Nanobody designs against an archaeal CMP/dCMP-type deaminase domain-containing protein

Target sequence: MKLLKLTEEDKKLIDAARNIITQNKIQNNKISCTVGAALISGNKTYKGINLQIETSAPTSICAEMAAIAQMVSSGAKMIRIIVAVRANSKTRWDVFQPCGACRHIISQFGNPWVIISRTGKARLSELYPMPVK

Starting nanobody, numbered sequentially along the chain: QVQLQESGGGLVQAGGSLRLSCAASGSIAGADYLTWYRQAPGKQREWVATMNRNGDTLYASSVEGRFTLSRDNAKNTVYLQMNSLKPEDTAVYYCNLEEGTERYWGQGTQVTVSS

Predicted structure:
């Protein structure tokens, strides 16, 4: 797998993904929102938070899907960089790799950089080399 | 290593047109993204337009409807057709190619739009 080090732009995108988690105001045990995502399309950043529906996992929404839906709703159709972050608290967080479903959805919008750790990024094609057709 | 060379800049009256070219020394068919940026004096570099491998395009709101991005894979060349030019389009225009872990930049071409 070919990895690149993070730029300052990439680190700012990580911060954007973290910050959307801290803005969550849902206070119940039926919905969990601990993953934030941020992506760049053109010169704009789009953000999303996950909705984990505790009573039905199939109705849950990944943070990446939420961010992509915001991008598409704005009329944009191209992802250049994307990241997801899972946070237990403001101080306990890490970069969260996309699941298989999110890898497939991301692939519909280009071959972006995916930030996969605090130090590295890879092209989506490295994470999803044999896509379902 | 791919080298990029921009051309087609110059002086033009407001309302006029220019076509910028970006000639690559190697194949552009495998490029993940082909992008134009511009930088006006005293300002930060700004994104203008991008094309992905599938031919999808995205434009900055300031140029949408006036600029058209295209490519010719046989000639390894990217084009930016700029119509209805405004004085605020005055800048050095840079071509950028991304493929895998590689990023390549041209040296830039000056566009000057007089009122």
């Amino acid at each position: 797998m070919k990895l690149l080090k993070l730029t300052e732009e990439d680190k700012k995108l990580i911060d954007a993904a973290r910050n959307i988690i801290t803005q969550n105001k849902i206070q119940n045990n039926k919905i969990s929102c601990t993953v934030g995502a941020a992506l760049i399309s053109g010169n704009k950043t789009y953000k999303g938070i996950n909705l984990q529906i505790e009573t039905s996992a199939p109705t849950s929404i990944c943070a990446e899907m939420a961010a992509i839906a915001q991008m598409v709703s704005s009329g944009a159709k191209m992802i250049r960089i994307i990241v997801a972050v899972r946070a237990n608290s403001k101080t306990r967080w890490d970069v969260f790799q996309p699941c298989g479903a999110c890898r497939h959805i991301i692939s519909q919008f280009g071959n972006p950089w995916v930030i996969i750790s605090r130090t590295g990024k890879a092209r989506l094609s490295e994470l999803y080399p044999m896509p379902v057709k | 290593q791919v080298q990029l060379q921009e051309s087609g800049g110059g002086l033009v009256q407001a309302g006029g047109s220019l076509r910028l070219s970006c000639a690559a020394s190697g194949s552009i068919a495998g490029a993940d993204y082909l992008t134009w940026y511009r930088q006006a004096p005293g300002k930060q570099r700004e994104w203008v337009a991008t094309m992905n491998r599938n031919g999808d395009t995205l434009y900055a709101s300031s140029v949408e409807g006036r600029f058209t991005l295209s490519r010719d894979n046989a000639k390894n060349t990217v084009y930016l057709q700029m119509n209805s030019l405004k004085p605020e389009d005055t800048a050095v225009y840079y071509c950028n190619l991304e493929e895998g872990t590689e990023r390549y930049w041209g040296q830039g071409t000056q566009v000057t739009v007089s009122s």

All structures and binding effects here are inferred by computation rather than observed.

1. Asp32→Ser + Tyr33→Arg + Asn52→Ser. In the nanobody's CDR1, Asp32 hydrogen-bonds to target Asn111 and pairs with Arg123, while Tyr33 packs against target Met78, Asn111 and Pro112 and bonds to the backbone of Ile79 and Asn111. CDR2's Asn52 rests on target Met78. Probably, these swaps leave the binder holding much less tightly. No reliable pose emerges, and the blame cannot be divided.

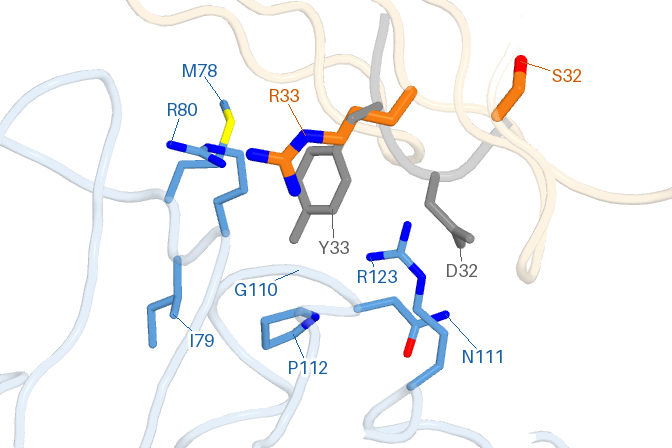
Tyr33→Arg + Asp32→Ser overlaid on the earlier pose near target Met78, Asn111 and Arg123, with old side chains gray, new ones orange and target residues blue. The close-ups each come from a single predicted structure, whose polar contacts are dashed; the text follows the consensus of the predictions, so the two can differ.

2. Thr50→Trp. This CDR2 threonine sits against target Met78. With tryptophan, predicted binding comes out far weaker than for the starting design. The model cannot place the nanobody convincingly, likely because the indole is too bulky here.

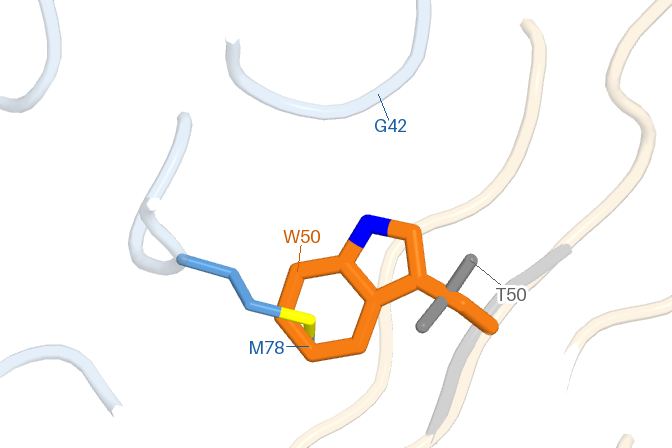
Thr50→Trp overlaid on the earlier pose beside target Gly42 and Met78.

3. Asp32→Leu + Thr57→Ser + Thr101→Gly. Asp32 engages target Asn111 and Arg123, CDR2's Thr57 grazes target Lys77 and Met78, and CDR3's Thr101 lies against target Lys2, Leu4 and Trp113. Against the starting baseline, the combination sharply lowers predicted affinity. The pose is uncertain; losing the carboxylate or the CDR3 packing could each contribute.

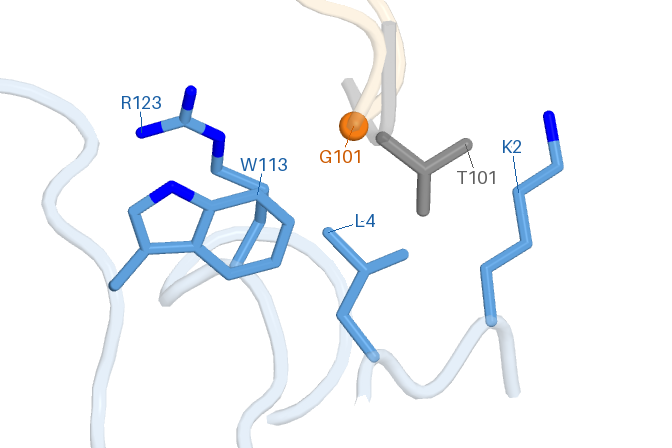
Thr101→Gly overlaid on the earlier pose near target Lys2, Leu4 and Trp113.

4. Thr50→Ser + Leu58→Phe + Gly100→Thr. Thr50 and its CDR2 neighbour Leu58 touch target Met78, with Leu58 also reaching Ala76. In CDR3, Gly100's backbone hydrogen-bonds to target Arg123. The expected outcome is a large loss of binding relative to the start. Without a dependable pose, no individual swap can be implicated.

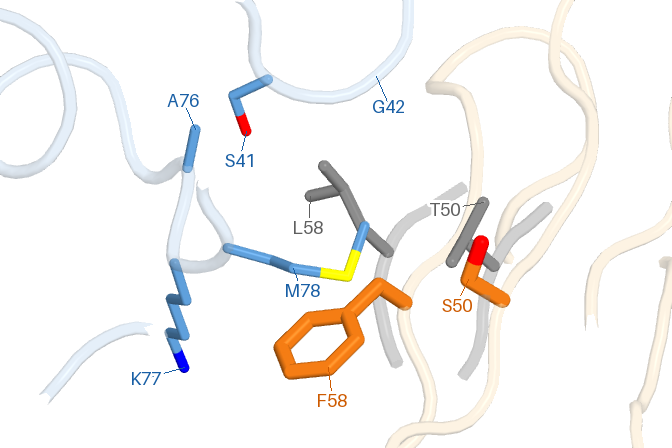
Leu58→Phe + Thr50→Ser near target Ala76, Lys77 and Met78.

5. Leu34→Met + Gly100→Tyr + Glu102→Asp. Of these, only Gly100 has a steady contact, its backbone bond to target Arg123. These swaps probably leave the binder less tightly attached than the starting design. Tyr100 keeps that bond, packs on target Arg123 and Glu126, and hydrogen-bonds to Glu126, so the contacts do not explain the decline.

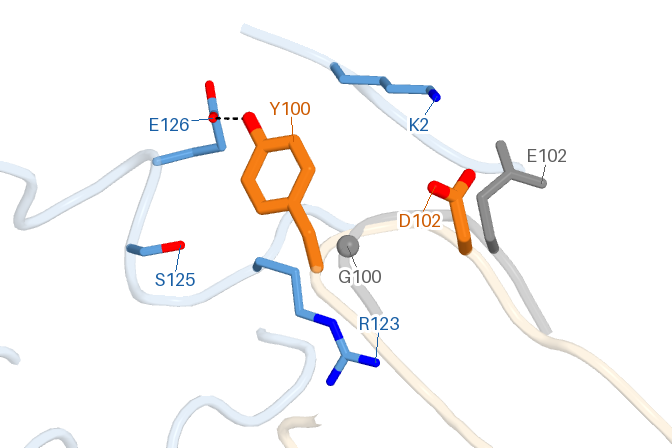
Gly100→Tyr + Glu102→Asp near target Arg123 and Glu126.

6. Leu58→Asp. The leucine packs against target Ala76 and Met78. With aspartate, modelled binding comes out stronger than at the start, making this the current lead. Asp58 keeps that packing, adds target Lys77, and hydrogen-bonds to the backbone of Lys77 and Met78. A short carboxylate plausibly suits the loop's exposed amides. Elsewhere, Thr57's backbone bonds to target Lys77, Tyr33 touches target Arg80, and CDR3's Glu98 forms a salt bridge with that arginine.

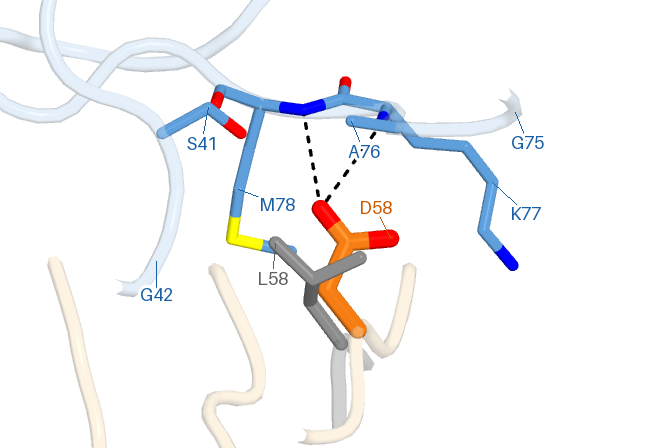
Leu58→Asp beside target Ala76, Lys77 and Met78.

7. Asp32→Glu. In the current lead, Asp32 touches and hydrogen-bonds to target Asn111. Relative to that lead, the swap lowers predicted affinity. Glu32 keeps the bond and reaches target Arg123, but Asp58 loses target Ala76 and Thr101 loses target Leu4. The extra methylene may nudge the whole nanobody out of position.

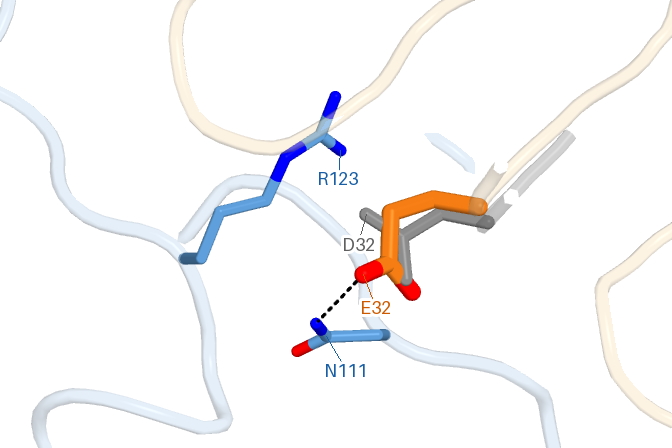
Asp32→Glu beside target Asn111 and Arg123.

8. Thr35→Asp + Gly100→Phe + Thr101→His. CDR1's Thr35 brushes target Arg80, Gly100 bonds to target Arg123, and Thr101 meets target Lys2, Leu4 and Trp113. The computed outcome is a steep loss of binding against the current lead. No trustworthy pose remains to show why, though an aromatic at 100 also featured in design 5.

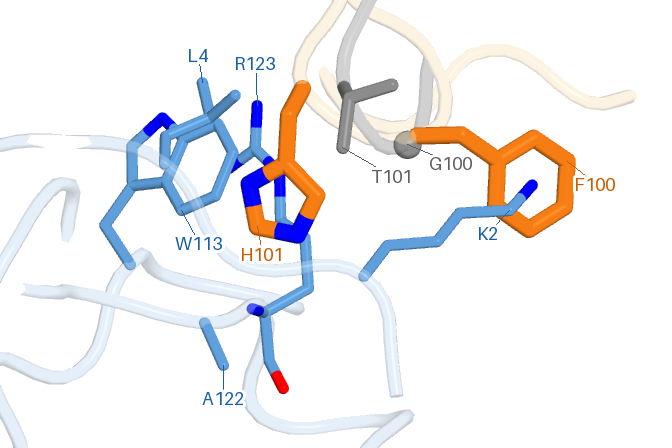
Thr101→His + Gly100→Phe overlaid on the earlier pose near target Leu4, Trp113 and Arg123.

9. Asp58→Asn + Glu98→Lys + Gly100→Leu. Asp58 grips the target's Lys77 and Met78 backbone, Glu98 pairs with target Arg80 and Arg123, and Gly100 also bonds to Arg123. Probably, the trio leaves the binder holding far less tightly than the current lead. Its placement is unresolved. Lysine facing two arginines is an obvious suspect, but it is not tested alone.

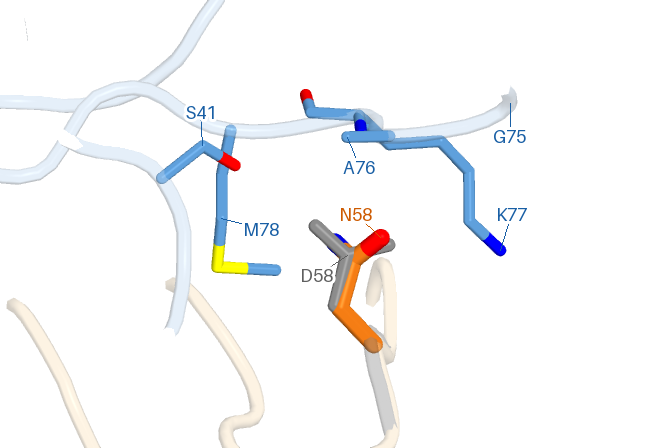
Asp58→Asn overlaid on the earlier pose near target Ala76, Lys77 and Met78.

10. Asp32→Ser + Asp56→Gln + Asp58→Asn. Asp32 bonds to target Asn111, CDR2's Asp56 skims target Met78, and Asp58 holds that same target loop. With all three replaced, predicted binding comes out much weaker than for the current lead. There is no firm pose, perhaps because three negative charges vanish opposite a surface bearing lysines and arginines.

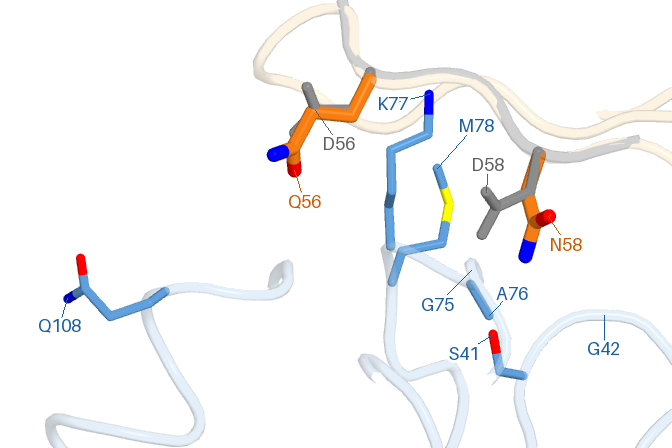
Asp58→Asn + Asp56→Gln overlaid on the earlier pose near target Lys77 and Met78.

11. Asp58→Val. The aspartate packs along target Ala76, Lys77 and Met78 and bonds to the backbone there. Compared with the current lead, valine lowers modelled affinity. It touches only target Met78, and although Asp56 now meets target Lys77, Thr57 loses its bond to that residue. As with the original leucine, a hydrocarbon side chain cannot supply the hydrogen bonds that seem to matter here.

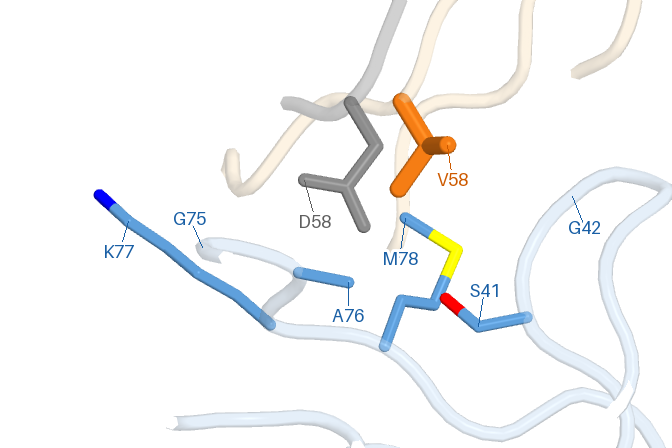
Asp58→Val beside target Ala76, Lys77 and Met78.

12. Asp32→Thr + Tyr33→Asn + Thr57→Tyr. Asp32 bonds to target Asn111, Tyr33 spans target Met78, Arg80 and Asn111 while bonding to the target backbone, and Thr57's backbone holds target Lys77. The predicted outcome is a major loss of binding against the current lead. No clear pose forms. Losing the well-connected tyrosine may be costly, but the swaps cannot be separated.

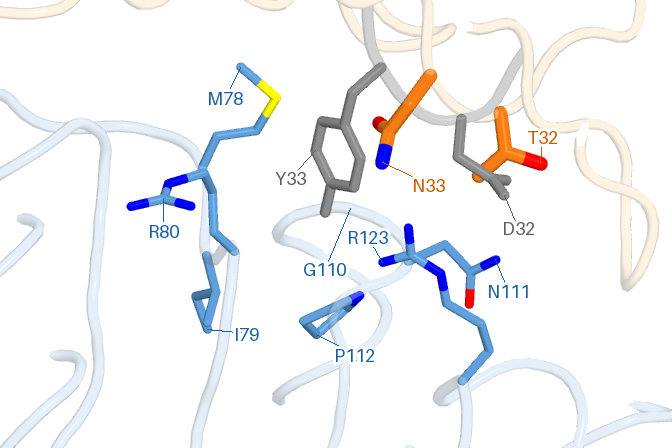
Tyr33→Asn + Asp32→Thr near target Met78, Arg80 and Asn111.

13. Gly100→Leu + Thr101→His + Arg103→Glu. In CDR3, Gly100 bonds to target Arg123, Thr101 rests on target Lys2, Leu4 and Trp113, and Arg103 lies near the like-charged target Arg80. These swaps probably leave the binder holding more tightly, and they join Asp58 in the current lead. Leu100 retains the backbone bond, while His101 keeps the packing and adds a hydrogen bond to target Glu126. Glu103 makes no steady contact but presumably relieves repulsion. None earns the credit alone, though Leu100 and His101 evidently need not be harmful, despite designs 8 and 9.

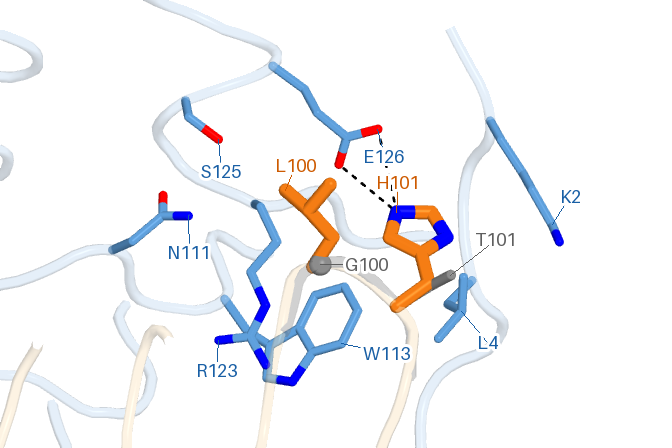
Thr101→His + Gly100→Leu near target Trp113, Arg123 and Glu126.

14. Thr57→Ile. The threonine hydrogen-bonds to target Lys77 through its own backbone. With isoleucine, expected binding comes out about equal to the current lead, so threonine stays. The bond survives, likely because it does not involve the side chain.

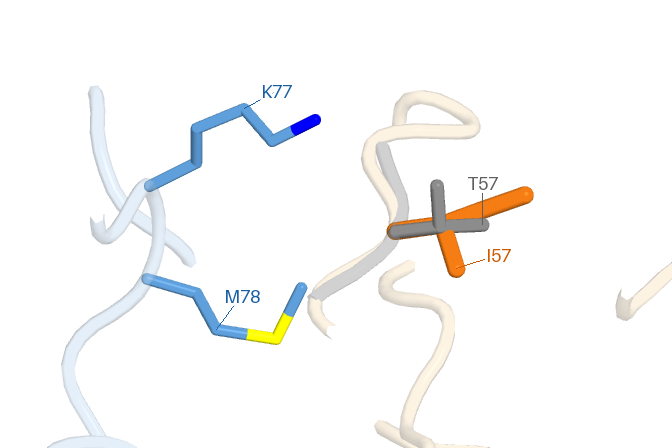
Thr57→Ile beside target Lys77 and Met78.

15. Leu100→Val. Leu100 contributes a backbone bond to target Arg123. Against the current lead, valine greatly lowers predicted affinity. It keeps the bond and packs on that arginine, yet Tyr33, Asp58 and His101 lose target Arg80, Ala76 and Leu4, respectively. Branching next to the backbone may distort CDR3, which would also fit the threonine in design 4.

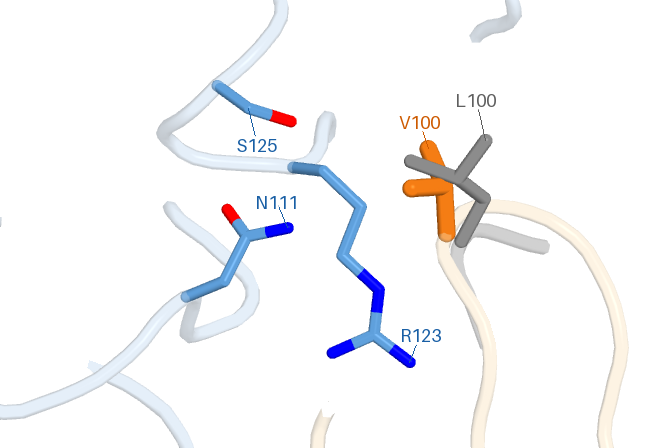
Leu100→Val near target Asn111, Arg123 and Ser125.

16. Asn52→Ile. The asparagine lies against target Met78. The modelled outcome is a gain in binding over the current lead, and the swap is kept. Ile52 touches the same methionine, probably as a better hydrophobic match. Tyr33 shifts its packing from target Met78 to Ile79, and Glu98 gives up its bridge to target Arg80.

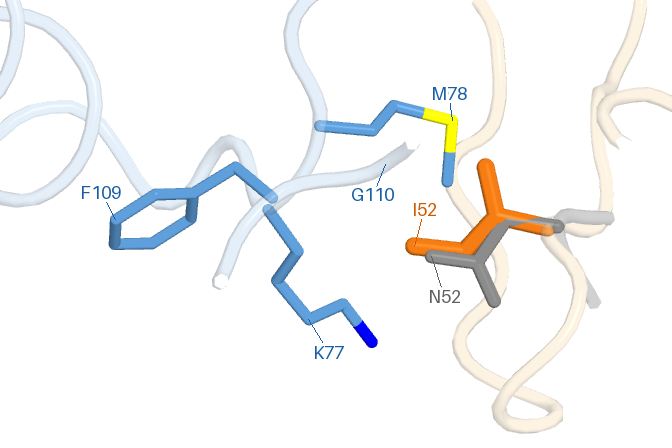
Asn52→Ile near target Met78 and Phe109.

The best design overall carries Asn52→Ile + Leu58→Asp + Gly100→Leu + Thr101→His + Arg103→Glu. It has a confidently modelled interface and is predicted to bind far better than the start.

Final sequence: QVQLQESGGGLVQAGGSLRLSCAASGSIAGADYLTWYRQAPGKQREWVATMIRNGDTDYASSVEGRFTLSRDNAKNTVYLQMNSLKPEDTAVYYCNLEELHEEYWGQGTQVTVSS

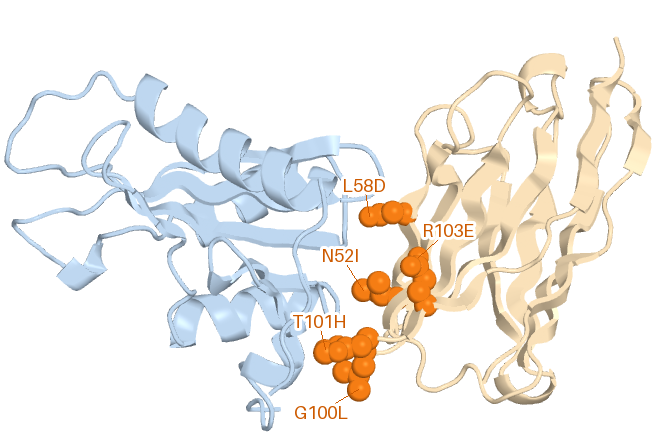
The final complex, with the target pale blue, the binder pale orange and side chains changed from the start as orange spheres.

Around target Met78, the predictions favor modest packing side chains, Thr50 and Ile52, with Asp58 bonding to the loop's backbone. Position 57 accepts threonine or isoleucine. The favored designs also keep the short Asp32 and aromatic Tyr33 at target Asn111, and framework Trp47 against target Gly42 and Asn43.

In CDR3, they favor Glu98 and the backbone of Leu100 holding target Arg123, together with His101 between target Trp113 and Glu126 and an acidic residue at 103. They disfavor tryptophan at 50, hydrophobic residues at 58, glutamate at 32 and valine at 100. On less direct evidence, they also argue against aromatics at 100 and against removing the acids that face the target's basic residues.